# Mutations in a minibinder against a GCN5-related N-acetyltransferase

The target is a GCN5-related N-acetyltransferase from Leadbetterella byssophila.

Target sequence: MIQTYRPQWKGDFERLNRAWIEKLFVMEPQDYQLFNDPENEVIQGDGMIFFILEEGSPVATAGVKPYGEHGFELVKMAVDEKARGKGYARQLCMHAIDFAKQKGKEFIVLYTHSSLTPALALYKSLGFENVEVENGKYARADVKMQLNIWKVTKNP

Starting binder sequence: NVSAADLKQAAKDLKEFKKELAKLKKKAYKTGDYYEFFRKLTQLFLRFVGRPGFMDLFDREFGGFN

A model of the two together, with the target as the first chain:
């Protein structure tokens, strides 16, 4: 079951994300800033951080933070290595899309790296499309994708 | 359609990729130059991405999300 952020899971949010960041990449200043203050960096306004627990312990997470007036940015998606292959990233991403609809958002964006092919495949399968990347978000971010919420009613 | 021989070579390729990655990360933490790290990481990845079986092992190793 997906649960929303509690202060006790602040450390789990960082732990789960550090694992994939530090395995292939390095932590950037924006990562430290976000993990030090997720309440202000992600949740403030109408954002949220979601978790999936196994046996009371967080094993997967994703956040949505306000993006301009009308969107969310999907941030810091992570799945514990022991919890991979159970569809958790898809569940979190679908939950984030539903949350955005409930908040009246028009779109979701995300930034990722071209080498993270399982994530790219997931996002494409959910209807995200590549868009032009602007400078200055994260040094690791060479891909930006967007999902328009009004286009999510796609099942003709 | 990756042969057993291709998987053996892909394992060696992944080992070499991780060795070079570790060097890039050590330098990045020492200098604080994250943009140089990511530029060189992209170059390093592009050297390996097309090799038979490499992405199968890479995704297993590094697919912890985003």

All structures and binding effects here are computed rather than measured, and may be mistaken.

## 1. G64N

The template, meaning the best design so far, is initially the starting binder. Its G64, in the C-terminal tail, makes a backbone-to-backbone hydrogen bond with target V79. The G64N mutant is predicted to bind more weakly. N64 only grazes target W20, V79 and R84, and the bond is gone. Binder F65 also loses target A78, and binder N66 its backbone bond with target M77, suggesting that the added side chain unsettles this version of the tail.

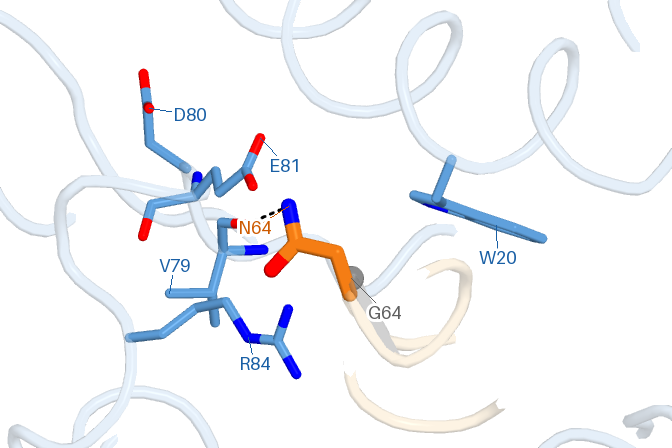
G64N near target W20, V79, E81 and R84, with the old side chain gray, the new one orange and target residues blue. The close-ups each come from a single predicted structure, whose polar contacts are dashed; some don't hold up in repeat predictions, and the text doesn't count them.

## 2. Y29W/F37I/F62N

Binder Y29 (helix 1) rests on target V26, F37 (helix 2) on F25 and V26, and F62 (helix 3) on K23 and L24. The combination is expected to reduce affinity sharply, and no reliable binding mode emerges. All three mutations alter the aromatic cover over this largely nonpolar stretch of the target, a plausible cause, although their effects cannot be separated.

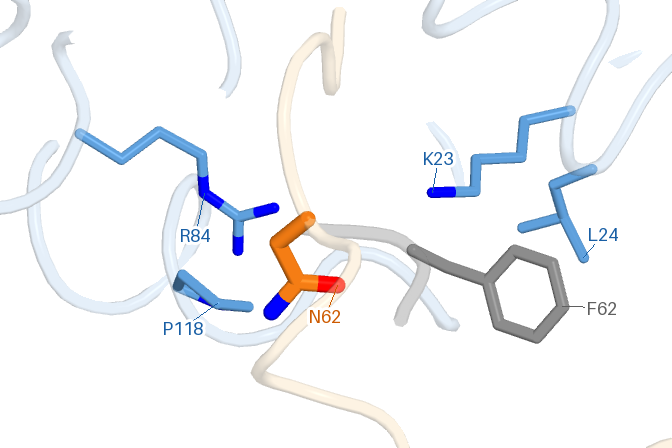
F62N near target K23 and L24, with the mutant overlaid on the template's pose.

## 3. L21K/Y34D/F38I

In the template, L21 touches target L24, Y34 touches V26 and P29, and F38 spans F25, V26, E28, A139 and R140. This mutant is predicted to bind far more weakly, and its placement is uncertain. Putting charged side chains against nonpolar ones may cost hydration without supplying a partner in return.

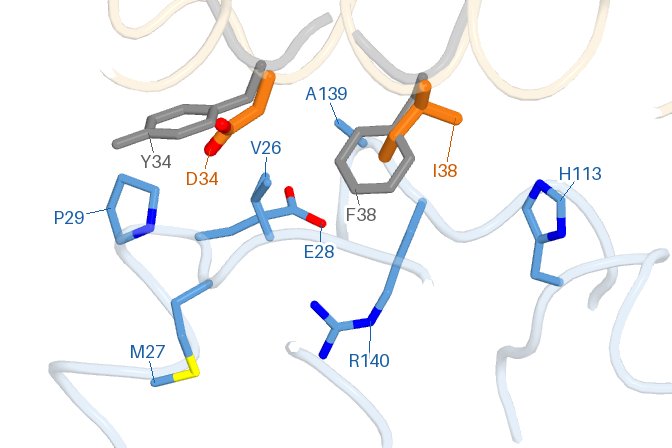
F38I and Y34D near target V26, E28, P29, A139 and R140, with the mutant overlaid on the template's pose.

## 4. L41M/M55W/E61D

Binder L41 lies against target L24 and F25, M55 meets T117, and E61 contacts K23, to which its backbone also hydrogen-bonds. These mutations are computed to be highly unfavorable. Without a dependable model of the complex, the cause is unresolved, though the bulky tryptophan or the loss of leucine's branched shape could spoil the fit.

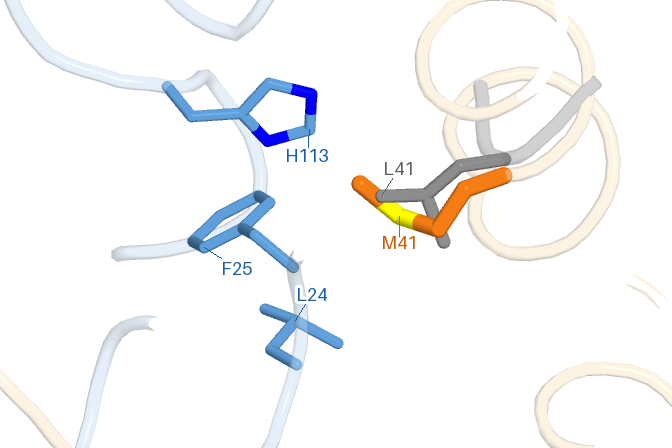
L41M beside target L24, F25 and H113.

## 5. L21M/F58T/G64M

Binder L21 and F58 share target L24, F58 also reaches S115, and G64 bonds to the backbone of V79. Much weaker binding is predicted, with no well-defined pose. Threonine is much smaller than phenylalanine and a poorer helix former, so it may leave L24 partly uncovered, but either methionine could also contribute.

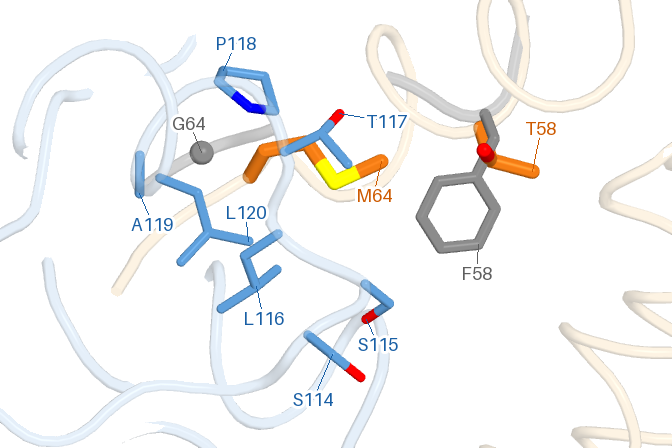
G64M and F58T with target S115, L116, T117 and P118, the mutant overlaid on the template's pose.

## 6. F38W/M55H/D59Y

Binder F38 bridges the target's F25–E28 loop and A139/R140. In helix 3, M55 touches target T117, while D59 hydrogen-bonds to T117 and contacts P118. The mutant is expected to have greatly reduced affinity. W38 exchanges target V26 for H113 and bonds to E28, H55 bonds to T117, and Y59 keeps only P118. In the tail, F65 loses target A78 and N66 its bond to T112. The new hydrogen bonds evidently do not compensate, perhaps because the larger rings shift the binder.

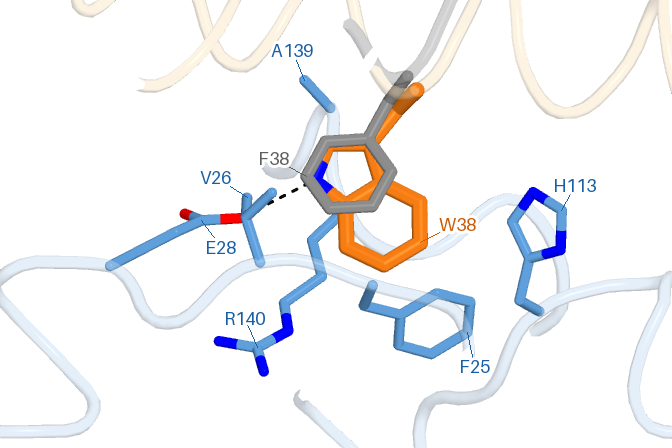
F38W among target F25, V26, E28, H113, A139 and R140.

## 7. K25R/Y35K/F65A

Binder K25 bonds to the backbone of target E22 and K23 and lies along V26, and Y35 touches A139. F65 occupies a nonpolar pocket formed by target M77, A78, A89, A119 and L122. Together the mutations are computed to be unfavorable. R25 still bonds to the target backbone, at E22 and F25, but K35 finds no lasting partner and A65 touches only W20. Binder N66 also loses its bonds to target Y111 and Y123. The vacated pocket is a likely contributor, though it is not tested alone.

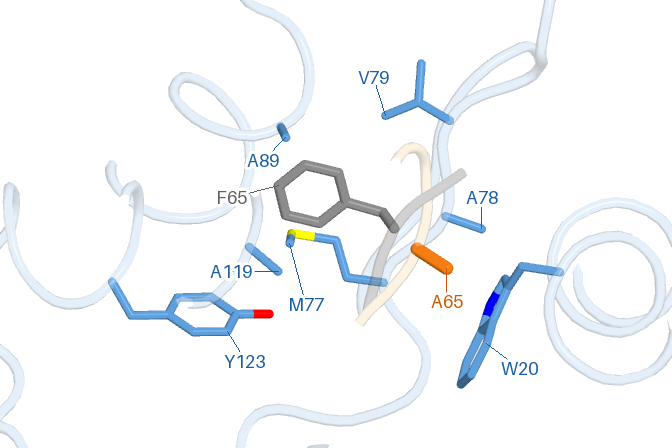
F65A with target W20, M77, A78, A89 and A119.

## 8. F38I/F45T/D59Y

Here F38 again bridges the target loops, F45 touches target S115, and D59 engages T117 and P118. Predicted affinity is essentially unchanged. I38 retains target F25, A139 and R140, T45 falls out of contact, and Y59 keeps P118 without the T117 bond. New contacts, including binder A28 with target V26 and binder Y34 with target E28, may offset the losses. F38I and D59Y are tolerated here, so neither is an obvious sole cause of the predicted losses in mutants 3 and 6.

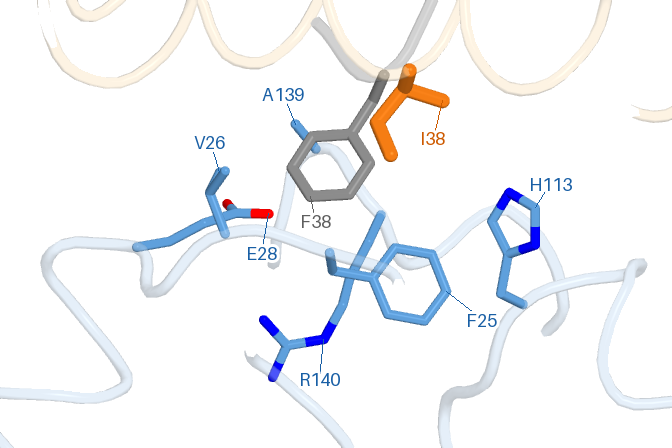
F38I among target F25, V26, E28, A139 and R140.

## 9. L21A/K25R/G63R

Binder L21 contacts target L24, K25 bonds to the backbone of E22 and K23, and G63, at the start of the tail, lies just within reach of R84 and P118. The mutant is predicted to bind much more weakly and cannot be placed reliably. Alanine may leave a gap beside L24, and R63 could stiffen the tail or repel target R84. Neither explanation is isolated.

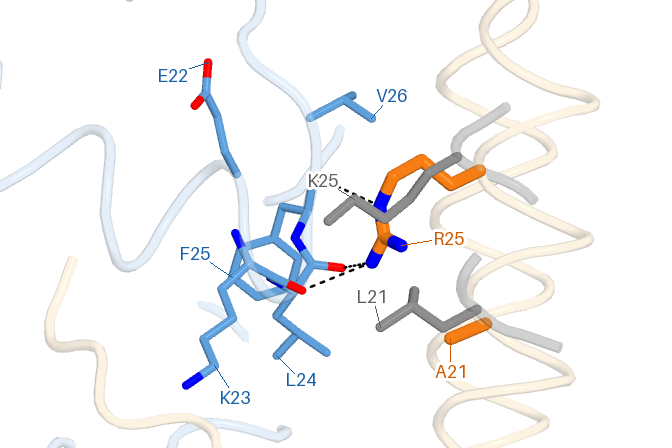
K25R and L21A along target E22, K23, L24, F25 and V26.

## 10. F62L/F65L/N66S

Binder F62 covers target K23 and L24, and F65 fills the M77 pocket. The terminal N66 contacts target W20 and L116 and hydrogen-bonds with M77, Y111, T112 and Y123. A large reduction in affinity is expected. L62 loses L24, L65 stays in the pocket with a smaller footprint, and S66 retains only W20. Binder G64 also loses its bond to target V79. Shortening these side chains together probably loosens both the end of helix 3 and the tail.

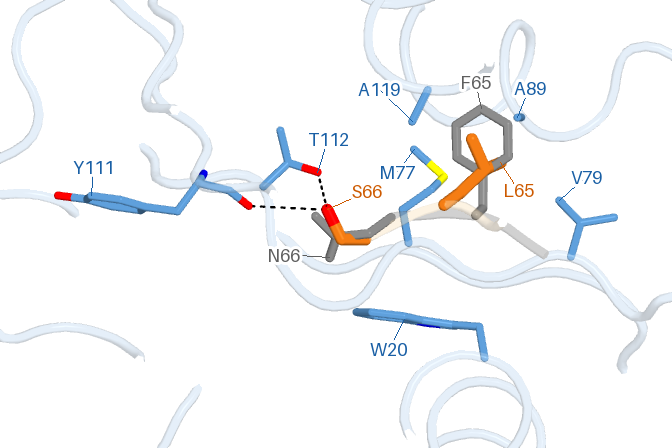
F65L and N66S with target W20, M77, A89, Y111, T112 and A119.

## 11. F38N/G64N/N66Q

Binder F38 reaches from target F25 to R140, G64 pairs with the V79 backbone, and N66 holds the polar network around M77 and T112. This mutant is predicted to bind more tightly and becomes the template. N38 keeps only target A139 and R140, while binder Y34 gains target E28. N64 sits loosely near target V79 and R84, and Q66 moves to P118, touching it and bonding to its backbone.

The contacts do not readily explain the gain. Since G64N alone is computed to be unfavorable, either the other mutations outweigh it or its effect depends on them.

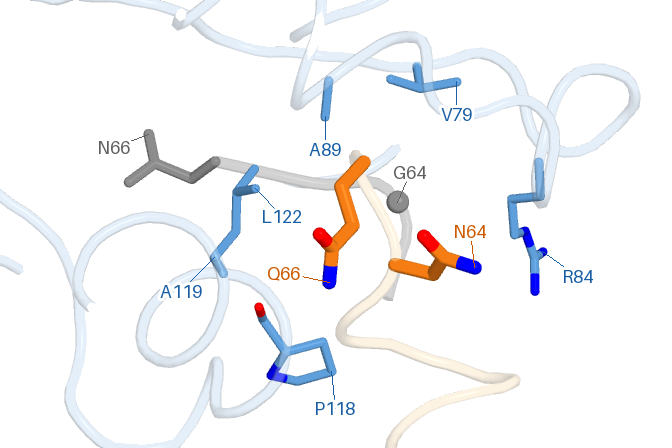
N66Q and G64N near target V79, R84, P118 and A119, with the previous binder overlaid on the new pose.

## 12. L21F

In the new template, L21 still rests against target L24. Phenylalanine here is computed to be strongly unfavorable. F21 touches both target K23 and L24, but binder L41 loses L24. The ring probably disturbs the close fit of helices 1 and 2 around that leucine. Lysine, methionine and alanine at position 21 also accompany large predicted losses, though always alongside other mutations.

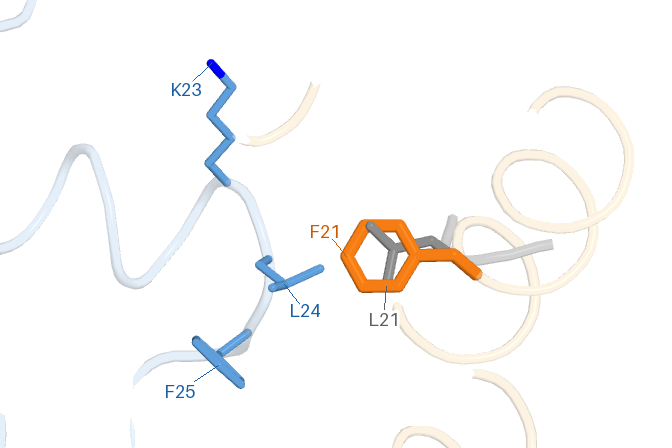
L21F beside target K23, L24 and F25.

## 13. F45W

Binder F45, in helix 2, contacts target S115. The mutant is predicted to bind about as tightly as the template, which is retained. W45 adds target S114, while binder Q66 loses its packing against target P118. Small polar serines probably offer a larger ring little to bury, consistent with the tolerance of threonine here in mutant 8.

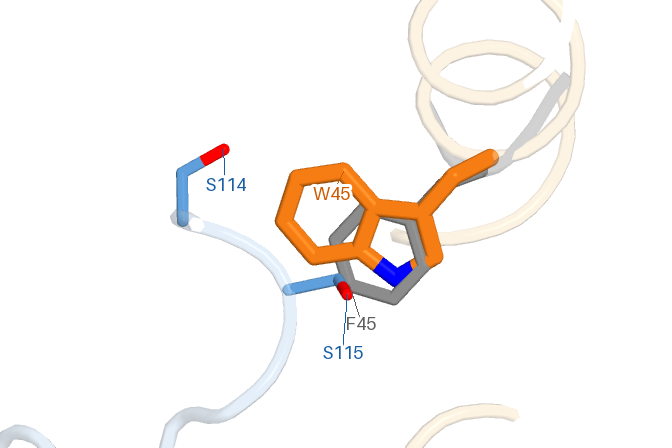
F45W beside target S114 and S115.

## 14. E61N

Binder E61 now engages target K23 only through a backbone hydrogen bond. The mutation is computed to be neutral and is not kept. N61 makes the same bond, suggesting that the main chain matters here and that the negative charge adds little, despite the nearby lysine.

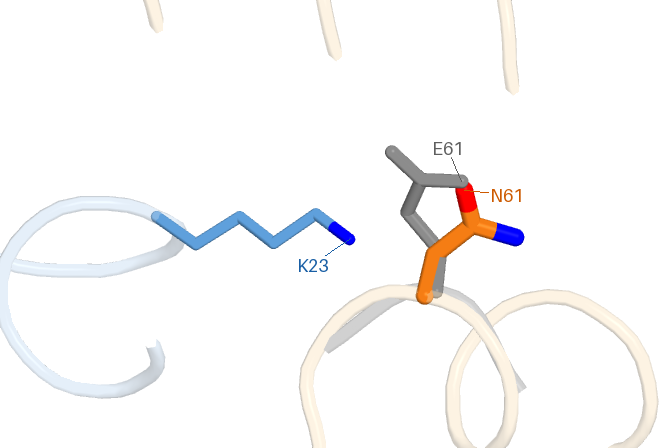
E61N beside target K23.

## 15. F65L

In this template, F65 contacts target M77 and A119. Leucine is expected to leave affinity about the same, and the template stands. L65 keeps both partners and also reaches target A78 and A89. The pocket appears to accept a sizable hydrophobic group whether or not it is aromatic. This points toward F62L or N66S in mutant 10, although that template differs.

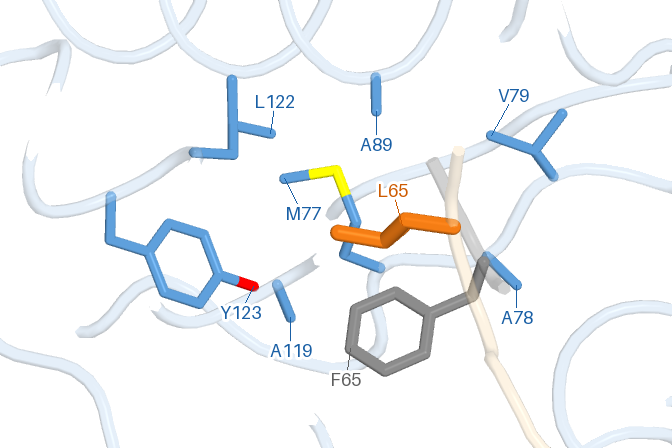
F65L among target M77, A78, A89, A119 and L122.

## 16. N38Y

Binder N38 touches target A139 and R140. With tyrosine, the design is predicted to bind more weakly. Y38 regains target F25, V26 and E28 and bonds to the V26 backbone, so a broader footprint does not ensure a better design. A large ring may wedge between the target loops, which would also fit the outcomes of the mutants carrying W38 and N38. I38 gives no clear test, since its outcomes differ with the accompanying mutations.

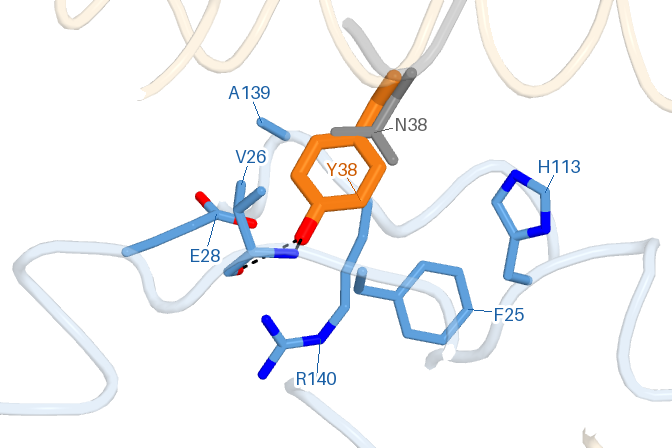
N38Y among target F25, V26, E28, A139 and R140.

## 17. R60K

Binder R60, in helix 3, has no persistent target partner in this template. R60K is expected to enhance affinity and is carried forward. The backbones of K60 and binder D59 now hydrogen-bond to target R84, and binder N64 bonds to R84 and contacts target E81. Binder Q66 loses its packing against target P118. The gain seems indirect: lysine keeps the charge, but its smaller end group may let R84 settle against the end of the helix.

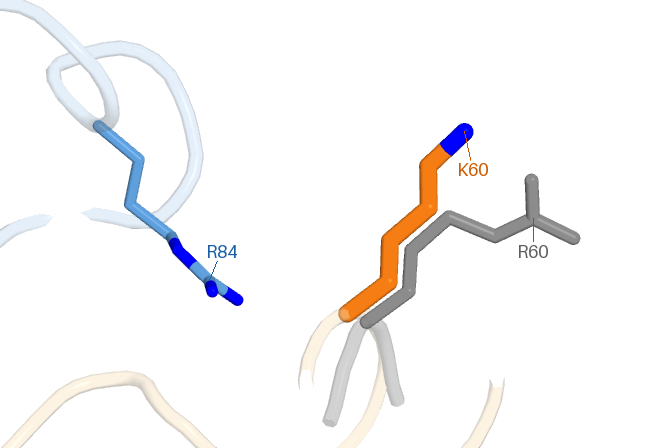
R60K near target R84.

## 18. Y34F

Binder Y34, in helix 2, touches target E28, P29 and A139. Removing its hydroxyl is computed to make little difference, so tyrosine stays. F34 keeps E28 and P29 and trades A139 for V26, suggesting that the ring provides most of the interaction.

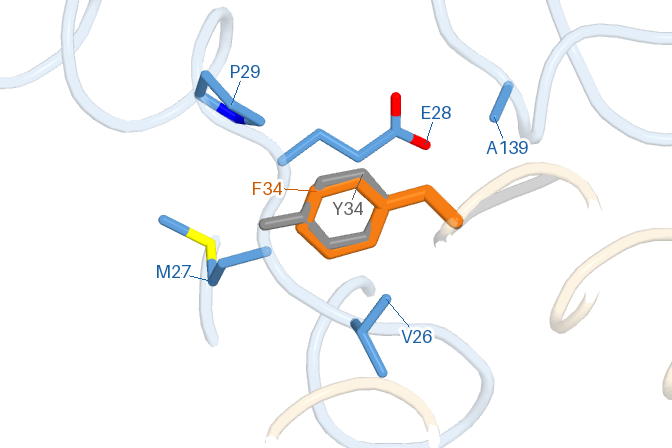
Y34F among target V26, E28, P29 and A139.

## Final design and target preferences

The best design is mutant 17, which carries F38N/R60K/G64N/N66Q and is predicted to bind far more tightly than the starting binder.

Final binder sequence: NVSAADLKQAAKDLKEFKKELAKLKKKAYKTGDYYEFNRKLTQLFLRFVGRPGFMDLFDKEFGNFQ

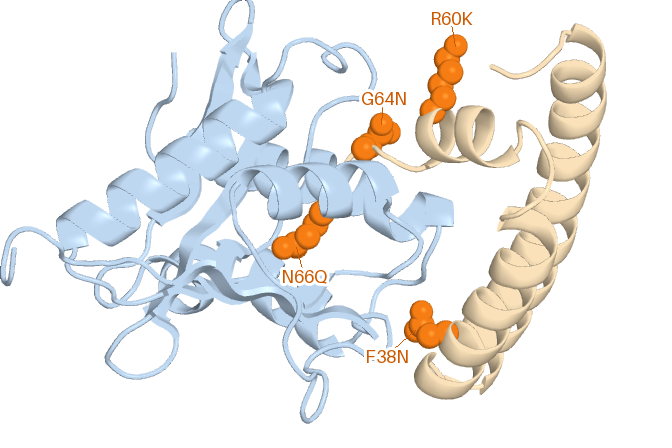
The final complex, with the target pale blue, the binder pale orange and side chains that differ from the start as orange spheres.

The predictions favor a close-fitting hydrophobic surface over target L24, F25 and V26, supplied in the confidently modelled final complex by binder F17, L21, Y29, F37, L41, F58 and F62. Leucine is preferred to phenylalanine at position 21, while evidence for the others comes only from combined mutations or modelled contacts. Binder K25 adds a bond to the backbone of target E22. Beside target P29, either tyrosine or phenylalanine serves at position 34, and near A139 and R140 asparagine is favored over tyrosine at position 38.

At the binder's C-terminal end, the predictions favor K60, with the D59 and K60 backbones and N64 engaging target R84, and phenylalanine or leucine at position 65 in the M77/A119 pocket. In the final model, N64 also pairs with the backbone of target V79, and Q66 bonds with target L74, K76, M77, T112 and Y123, although its placement varies between models. Positions 45 and 61 tolerate the single mutations tried. The changes to avoid are added bulk at positions 21 and 38 and, less certainly, stripping aromatic cover from target L24–V26 or shrinking the tail's anchoring side chains.